Q: The target is a type 1 fimbrial protein from Enterobacterales: MKRLFYYLALTMLMPSAFAIENNVQISGQLVAEPCTLSTDSSAITLDFGNLVSKYFYQTSRTPGEPFAIVLTECDTSLGNSATVTFKGTESVALPGLLVPDDGDTHGIAFGIETDEGSPQPLALNQPSPVFALANGTNTLALRGYVQAEPDAIAAQSLTAGPFIATATFQIDYP

The starting binder is a nanobody, numbered sequentially rather than by an antibody scheme: QVQLQESGGGLVQAGGSLRLSCAASGSLSSDYYGGWYRQAPGKQREFVAISDEDGSMDAGSVKGRFTISRDNAKNTVYLQMNSLEPEDTAVYYCNVDVGDDEYWGQGTQVTVSA

Predicted structure:
Amino acid sequence: MKRLFYYLALTMLMPSAFAIENNVQISGQLVAEPCTLSTDSSAITLDFGNLVSKYFYQTSRTPGEPFAIVLTECDTSLGNSATVTFKGTESVALPGLLVPDDGDTHGIAFGIETDEGSPQPLALNQPSPVFALANGTNTLALRGYVQAEPDAIAAQSLTAGPFIATATFQIDYP
Amino acid sequence: QVQLQESGGGLVQAGGSLRLSCAASGSLSSDYYGGWYRQAPGKQREFVAISDEDGSMDAGSVKGRFTISRDNAKNTVYLQMNSLEPEDTAVYYCNVDVGDDEYWGQGTQVTVSA
Repeated sequence: MKRLFYYLALTMLMPSAFAIENNVQISGQLVAEPCTLSTDSSAITLDFGNLVSKYFYQTSRTPGEPFAIVLTECDTSLGNSATVTFKGTESVALPGLLVPDDGDTHGIAFGIETDEGSPQPLALNQPSPVFALANGTNTLALRGYVQAEPDAIAAQSLTAGPFIATATFQIDYP
Repeated sequence: QVQLQESGGGLVQAGGSLRLSCAASGSLSSDYYGGWYRQAPGKQREFVAISDEDGSMDAGSVKGRFTISRDNAKNTVYLQMNSLEPEDTAVYYCNVDVGDDEYWGQGTQVTVSA
């Protein structure tokens, strides 16, 4: 009985230690006075789950996963528009997209776009389109996605595995 | 040699649900891709969902409404379809890809009435 109980307890702990993650971690800091960055927007995680390599041979990218940057206590007398610049290492094969932290070994990169009917891509290291600000709370609605590299699609050479990518962002008031 | 038989199609009202099944005859290891595709009249066949042993993903057009799953003990791939819309009306095809070979079912009709 004691040995069986010990094995069951150990088995229950082991599954959680081996969870596979495919996520993008985004953090940011304020650089200007018109608004305050919400606490929840200072660290954002997008979890794409377990990716199926053959999916990308059909669609080349995932659907956009929504996230937001929330600006609070905005005072439009100090500025009535904002841009966001996402910063990180760009993929060579997919310019403007974020490469995983372990490098460009999986045949994928991560992109960001506006959360709207006709999404506008937000290239890494470039200012976004302008967001109009209202007094009080403003939400910059965005989506993240995973995109396969064209050569990896053509060669059917995508590799499965956990992916972690890290970006920062900067808010500017033009 | 693998043969696929779809079932579970039919007529359903908008907002309703159906579960499609795809039973494979023959020997399959667990490292195959199972998939669902659909073709509406006058349209090209389009991708719906795909799974491997560990993960599953669906097309953006059906995101959040359809779920692919599998039961390897029964060699069966499923498509759970919820919140059905008239635009989902199509013939649904099961696909199994074992790397060197790719197999297709005959299709099952799904019709969603307003």

A: Every structure and binding outcome discussed here is computed rather than measured.

Q: Does the D52N+M57Y mutant still hold onto the target as well as the starting design?

A: No, it is predicted to hold on far less well. In the binder's CDR2, D52 rests against target V52, while M57 nestles among target L51, V52, Y55 and F56. The mutant has no reliable placement on the target, and this pair alone cannot show which edit is responsible. The starting sequence remains the working design.

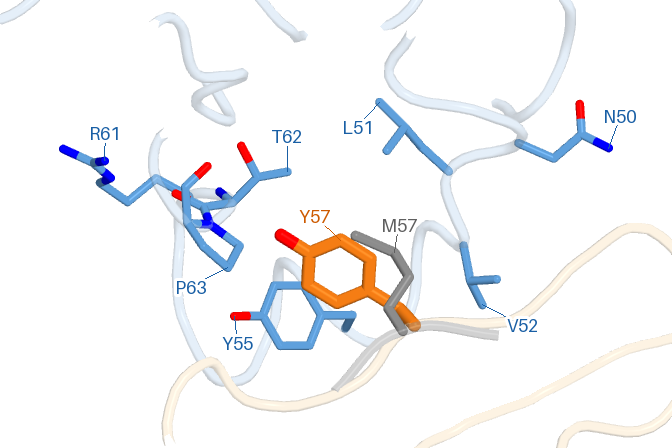
The M57Y edit near target L51, V52 and Y55, with the old side chain gray, the new one orange and target residues blue. In every panel, a dashed line is a polar contact in that particular model; the text goes by what most predictions agree on, which may be fewer bonds.

Q: What consequence does A59I have for binding?

A: Predicted binding becomes weaker. The binder's A59, in CDR2, only grazes target Y55, and with isoleucine the binding arrangement becomes uncertain. So faint a contact does not explain the loss. The edit is dropped.

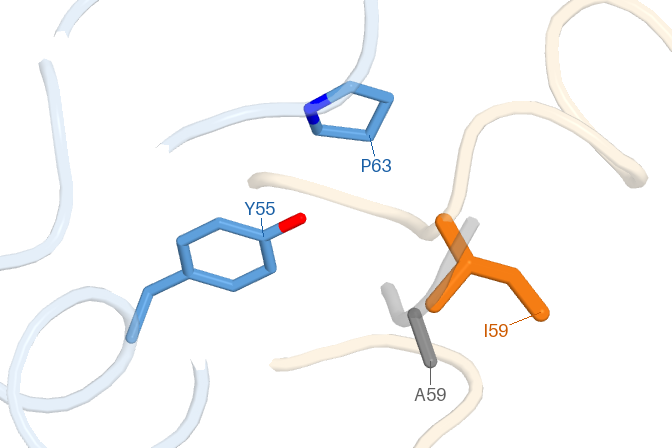
The A59I edit with target Y55 and P63.

Q: Does Y33I hurt binding?

A: Yes, it hurts predicted binding badly. The binder's Y33, in CDR1, lies against target V52 and K54, whereas the isoleucine mutant finds no dependable fit. A shorter, branched side chain probably cannot replace the ring's broad face, so tyrosine stays.

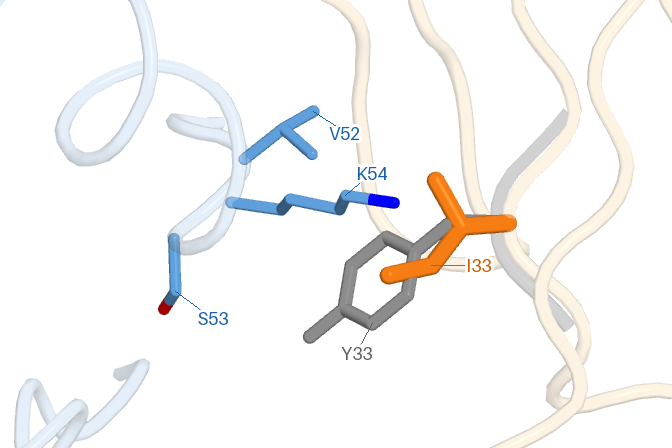
The Y33I edit, laid onto the earlier design's pose, with target V52, S53 and K54.

Q: What happens to affinity when S56A+D58Y is introduced?

A: Predicted affinity rises, and this becomes the working design. In CDR2, A56 brushes target N50 and V52 just as serine does. Binder position 58 trades a backbone hydrogen bond to target Y55 for a light touch, and the binder's framework F47 loses contact with target Q58 and T59. These contacts do not account for the gain, and neither edit can be credited alone.

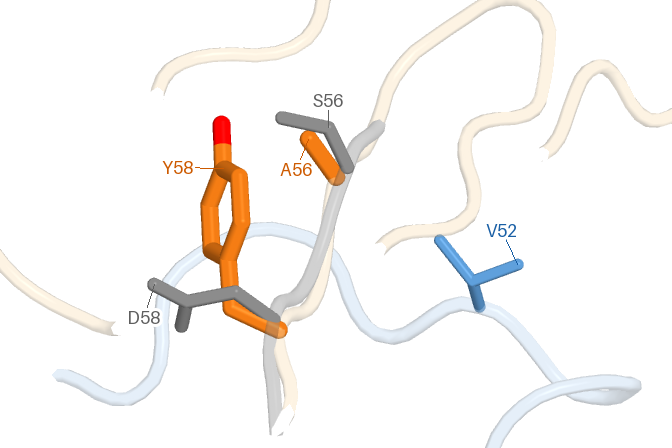
The S56A and D58Y edits with target V52.

Q: Hypothetically, would G55D make the working design worse or better?

A: Far worse, by prediction. The binder's G55, in CDR2, skims target N50 and V52. Aspartate presses against N50, and the neighboring binder residue D54 loses its backbone hydrogen bond to that asparagine. A side chain here may displace the loop, so glycine stays.

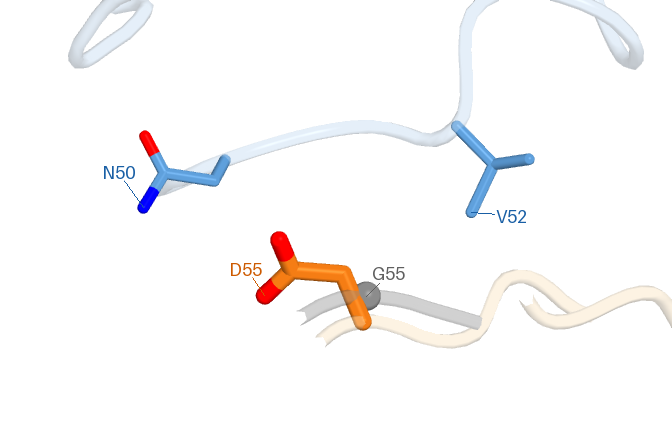
The G55D edit with target N50 and V52.

Q: Is binding diminished in the Y33L mutant?

A: Yes, predicted binding is greatly diminished. The tyrosine's contacts with target V52 and K54 give way to an uncertain placement. Leucine fares as isoleucine does, suggesting that hydrophobicity without a flat ring is not enough. The working design keeps Y33.

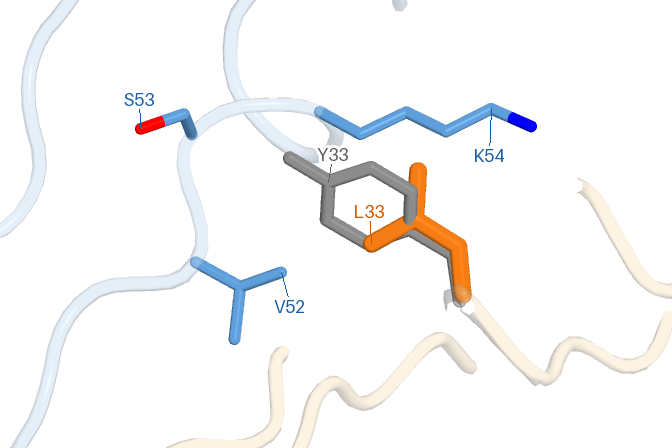
The Y33L edit, laid onto the earlier design's pose, with target V52, S53 and K54.

Q: Does the D97G mutant hold onto the target as well as before?

A: No, its modelled hold is much poorer. The binder's D97, in CDR3, sits against target K54 and forms a salt bridge with it. Glycine offers neither charge nor side chain, and no convincing complex emerges. That charge pair likely anchors the binder, though added loop flexibility could also matter. D97 stays.

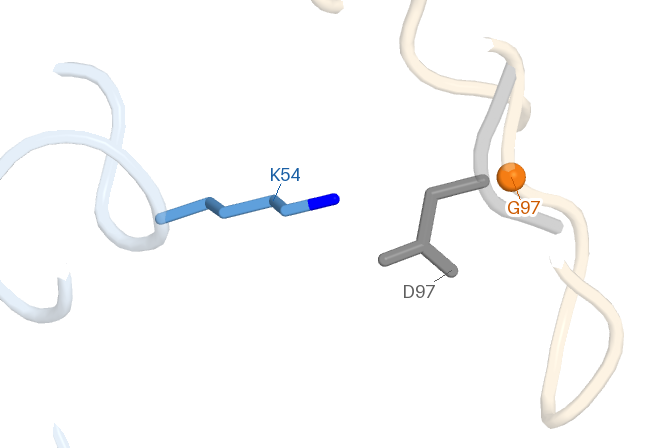
The D97G edit, laid onto the earlier design's pose, with target K54.

Q: What consequence does I50T+Y58N have?

A: Binding is expected to weaken. In CDR2, I50 contacts target K54 and Y55, while the smaller, more polar threonine contacts V52 and Y55. Binder N58 restores the backbone hydrogen bond to target Y55, and binder F47 regains target Q58. Losing hydrophobic bulk at position 50 may outweigh those gains, but the edits are not separated. Neither is kept.

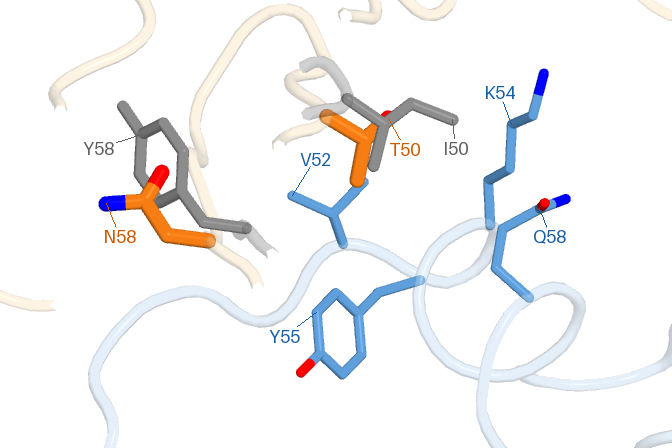
The I50T and Y58N edits with target V52, K54, Y55 and Q58.

Q: Does Y33F+D54G hurt binding?

A: No, predicted binding is essentially unchanged. Binder F33 keeps the contacts with target V52 and K54, suggesting that the ring matters more than tyrosine's hydroxyl. In CDR2, G54 loses the aspartate's packing against target N50 but retains the backbone hydrogen bond, which needs no side chain. The working design stays as it is.

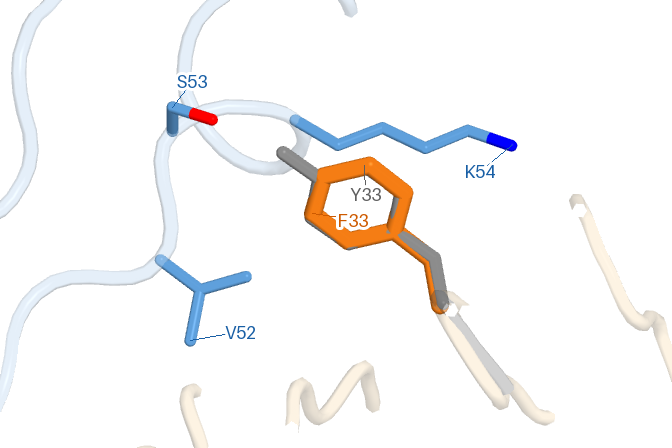
The Y33F edit with target V52, S53 and K54.

Q: What happens to affinity with S51Y?

A: Computed affinity falls sharply. The binder's S51, in CDR2, hardly reaches target V52, yet the tyrosine mutant has no trustworthy placement. The lost contact seems too slight to explain this; a large ring may instead disturb the loop's shape. Serine stays.

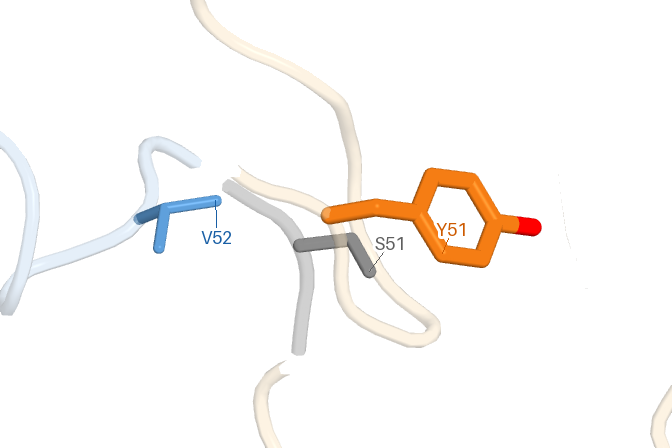
The S51Y edit with target V52.

Q: Would M57Y on its own make the binder worse or better?

A: Much worse, according to the predictions. The binder's flexible methionine fits among target L51, V52, Y55 and F56, while tyrosine leaves the complex poorly defined. A rigid, wider ring probably cannot adapt to that hydrophobic patch. This edit could also account for the loss with D52N+M57Y, and it is not kept.

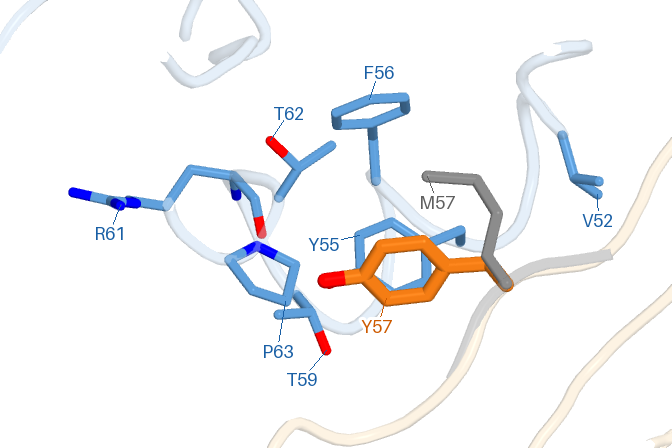
The M57Y edit, laid onto the earlier design's pose, with target residues including V52, Y55 and F56.

Q: Is binding diminished in the G55A mutant?

A: Yes, the prediction is weaker binding, though less drastically than with aspartate. Glycine's light touch on target N50 and V52 again becomes firmer contact with N50, and binder D54 again loses its backbone hydrogen bond. Since even a methyl group does this, the cause is probably space or backbone shape rather than charge alone. G55 stays.

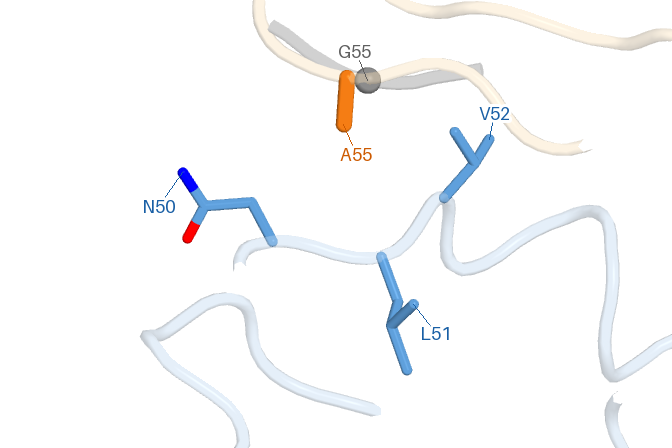
The G55A edit with target N50, L51 and V52.

Q: With D52N alone, does the binder hold on as well as before?

A: No, it is predicted to hold on less well. Aspartate and asparagine both rest against target V52, so the contacts leave the loss unexplained. The negative charge may help shape CDR2 or complement the nearby target K54. D52 stays.

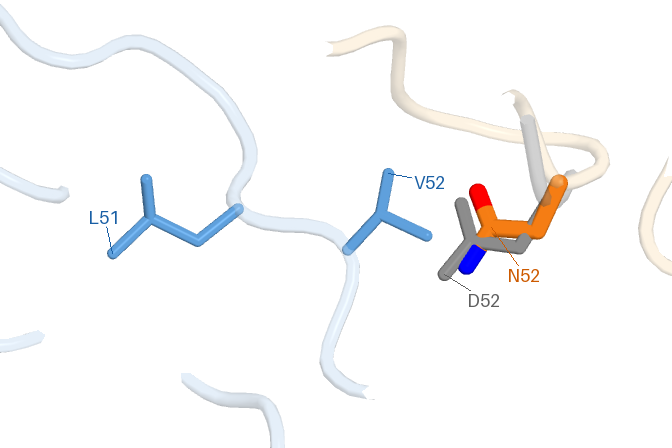
The D52N edit with target L51 and V52.

Q: What consequence does A59I have now that the working design carries S56A+D58Y?

A: Predicted binding becomes stronger, and the edit is carried forward. Binder A59 has no consistent target contact here, whereas isoleucine lightly touches target Y55, T59 and P63. Binder F47 regains target Q58, and binder Y58 forms a backbone hydrogen bond to target Y55. The same edit weakens predicted binding in the starting design, so its effect apparently depends on the neighboring residues.

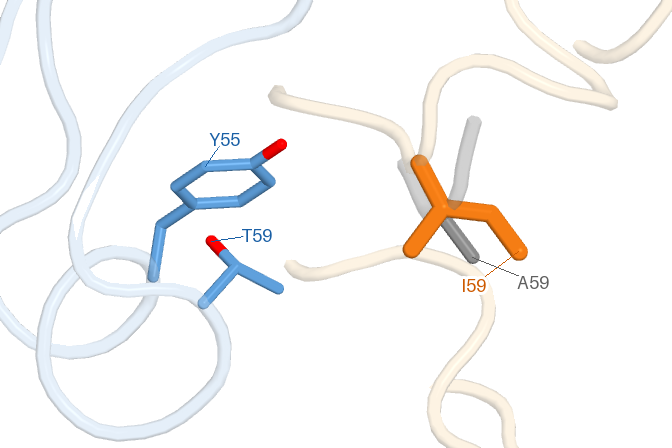
The A59I edit with target Y55 and T59.

Q: Does Y58V hurt binding?

A: No, it is predicted to help, and this mutant becomes the working design. Binder V58 keeps the backbone hydrogen bond to target Y55. Binder M57 gains target T62 and loses F56, while the binder's framework Y37 loses its hydrogen bond to target Q58. The smaller side chain may let CDR2 settle differently, but these exchanges do not clearly explain the gain.

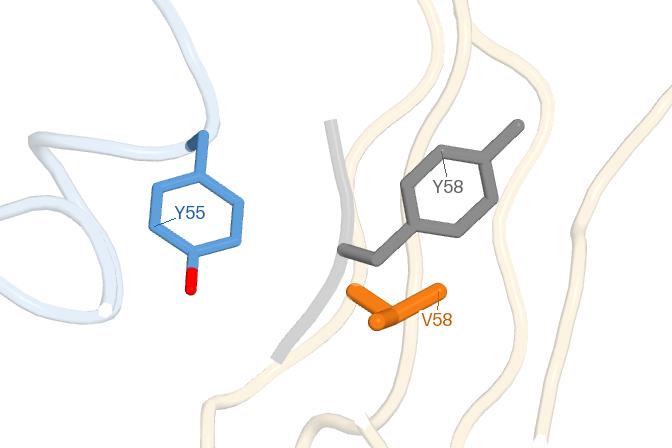
The Y58V edit with target Y55.

Q: Which design is best overall?

A: The one carrying S56A+D58V+A59I relative to the start. Its predicted binding is far better, and its interface is modelled with confidence: QVQLQESGGGLVQAGGSLRLSCAASGSLSSDYYGGWYRQAPGKQREFVAISDEDGAMVIGSVKGRFTISRDNAKNTVYLQMNSLEPEDTAVYYCNVDVGDDEYWGQGTQVTVSA

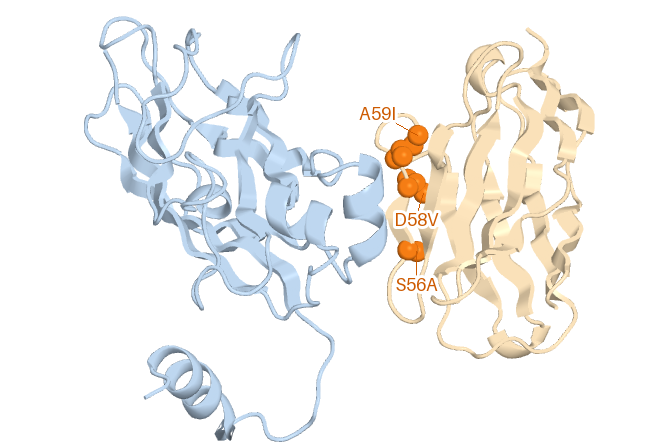
The whole final complex, with the target pale blue, the binder pale orange and side chains that differ from the start as orange spheres.

Q: What does this target want from a binder?

A: The predictions favor covering target V52, K54 and Y55 with hydrophobic side chains: an aromatic ring at binder position 33, isoleucine at 50 and flexible methionine at 57, with binder F47 against target Y55, Q58 and T59. They also favor complementary charges. Binder D97 and E102 pair with target K54, and binder K63 with target E65, though of these only D97 is probed by an edit.

In CDR2, the predictions favor small S51, acidic D52 and glycine at 55, with backbone hydrogen bonds from binder position 54 to target N50 and from position 58 to target Y55. Valine is preferred to tyrosine at binder position 58, and isoleucine at 59 helps only once S56A+D58Y is in place. They disfavor leucine or isoleucine at binder position 33, tyrosine at 51 or 57, asparagine at 52, even a small side chain at 55, and removal of the aspartate at 97.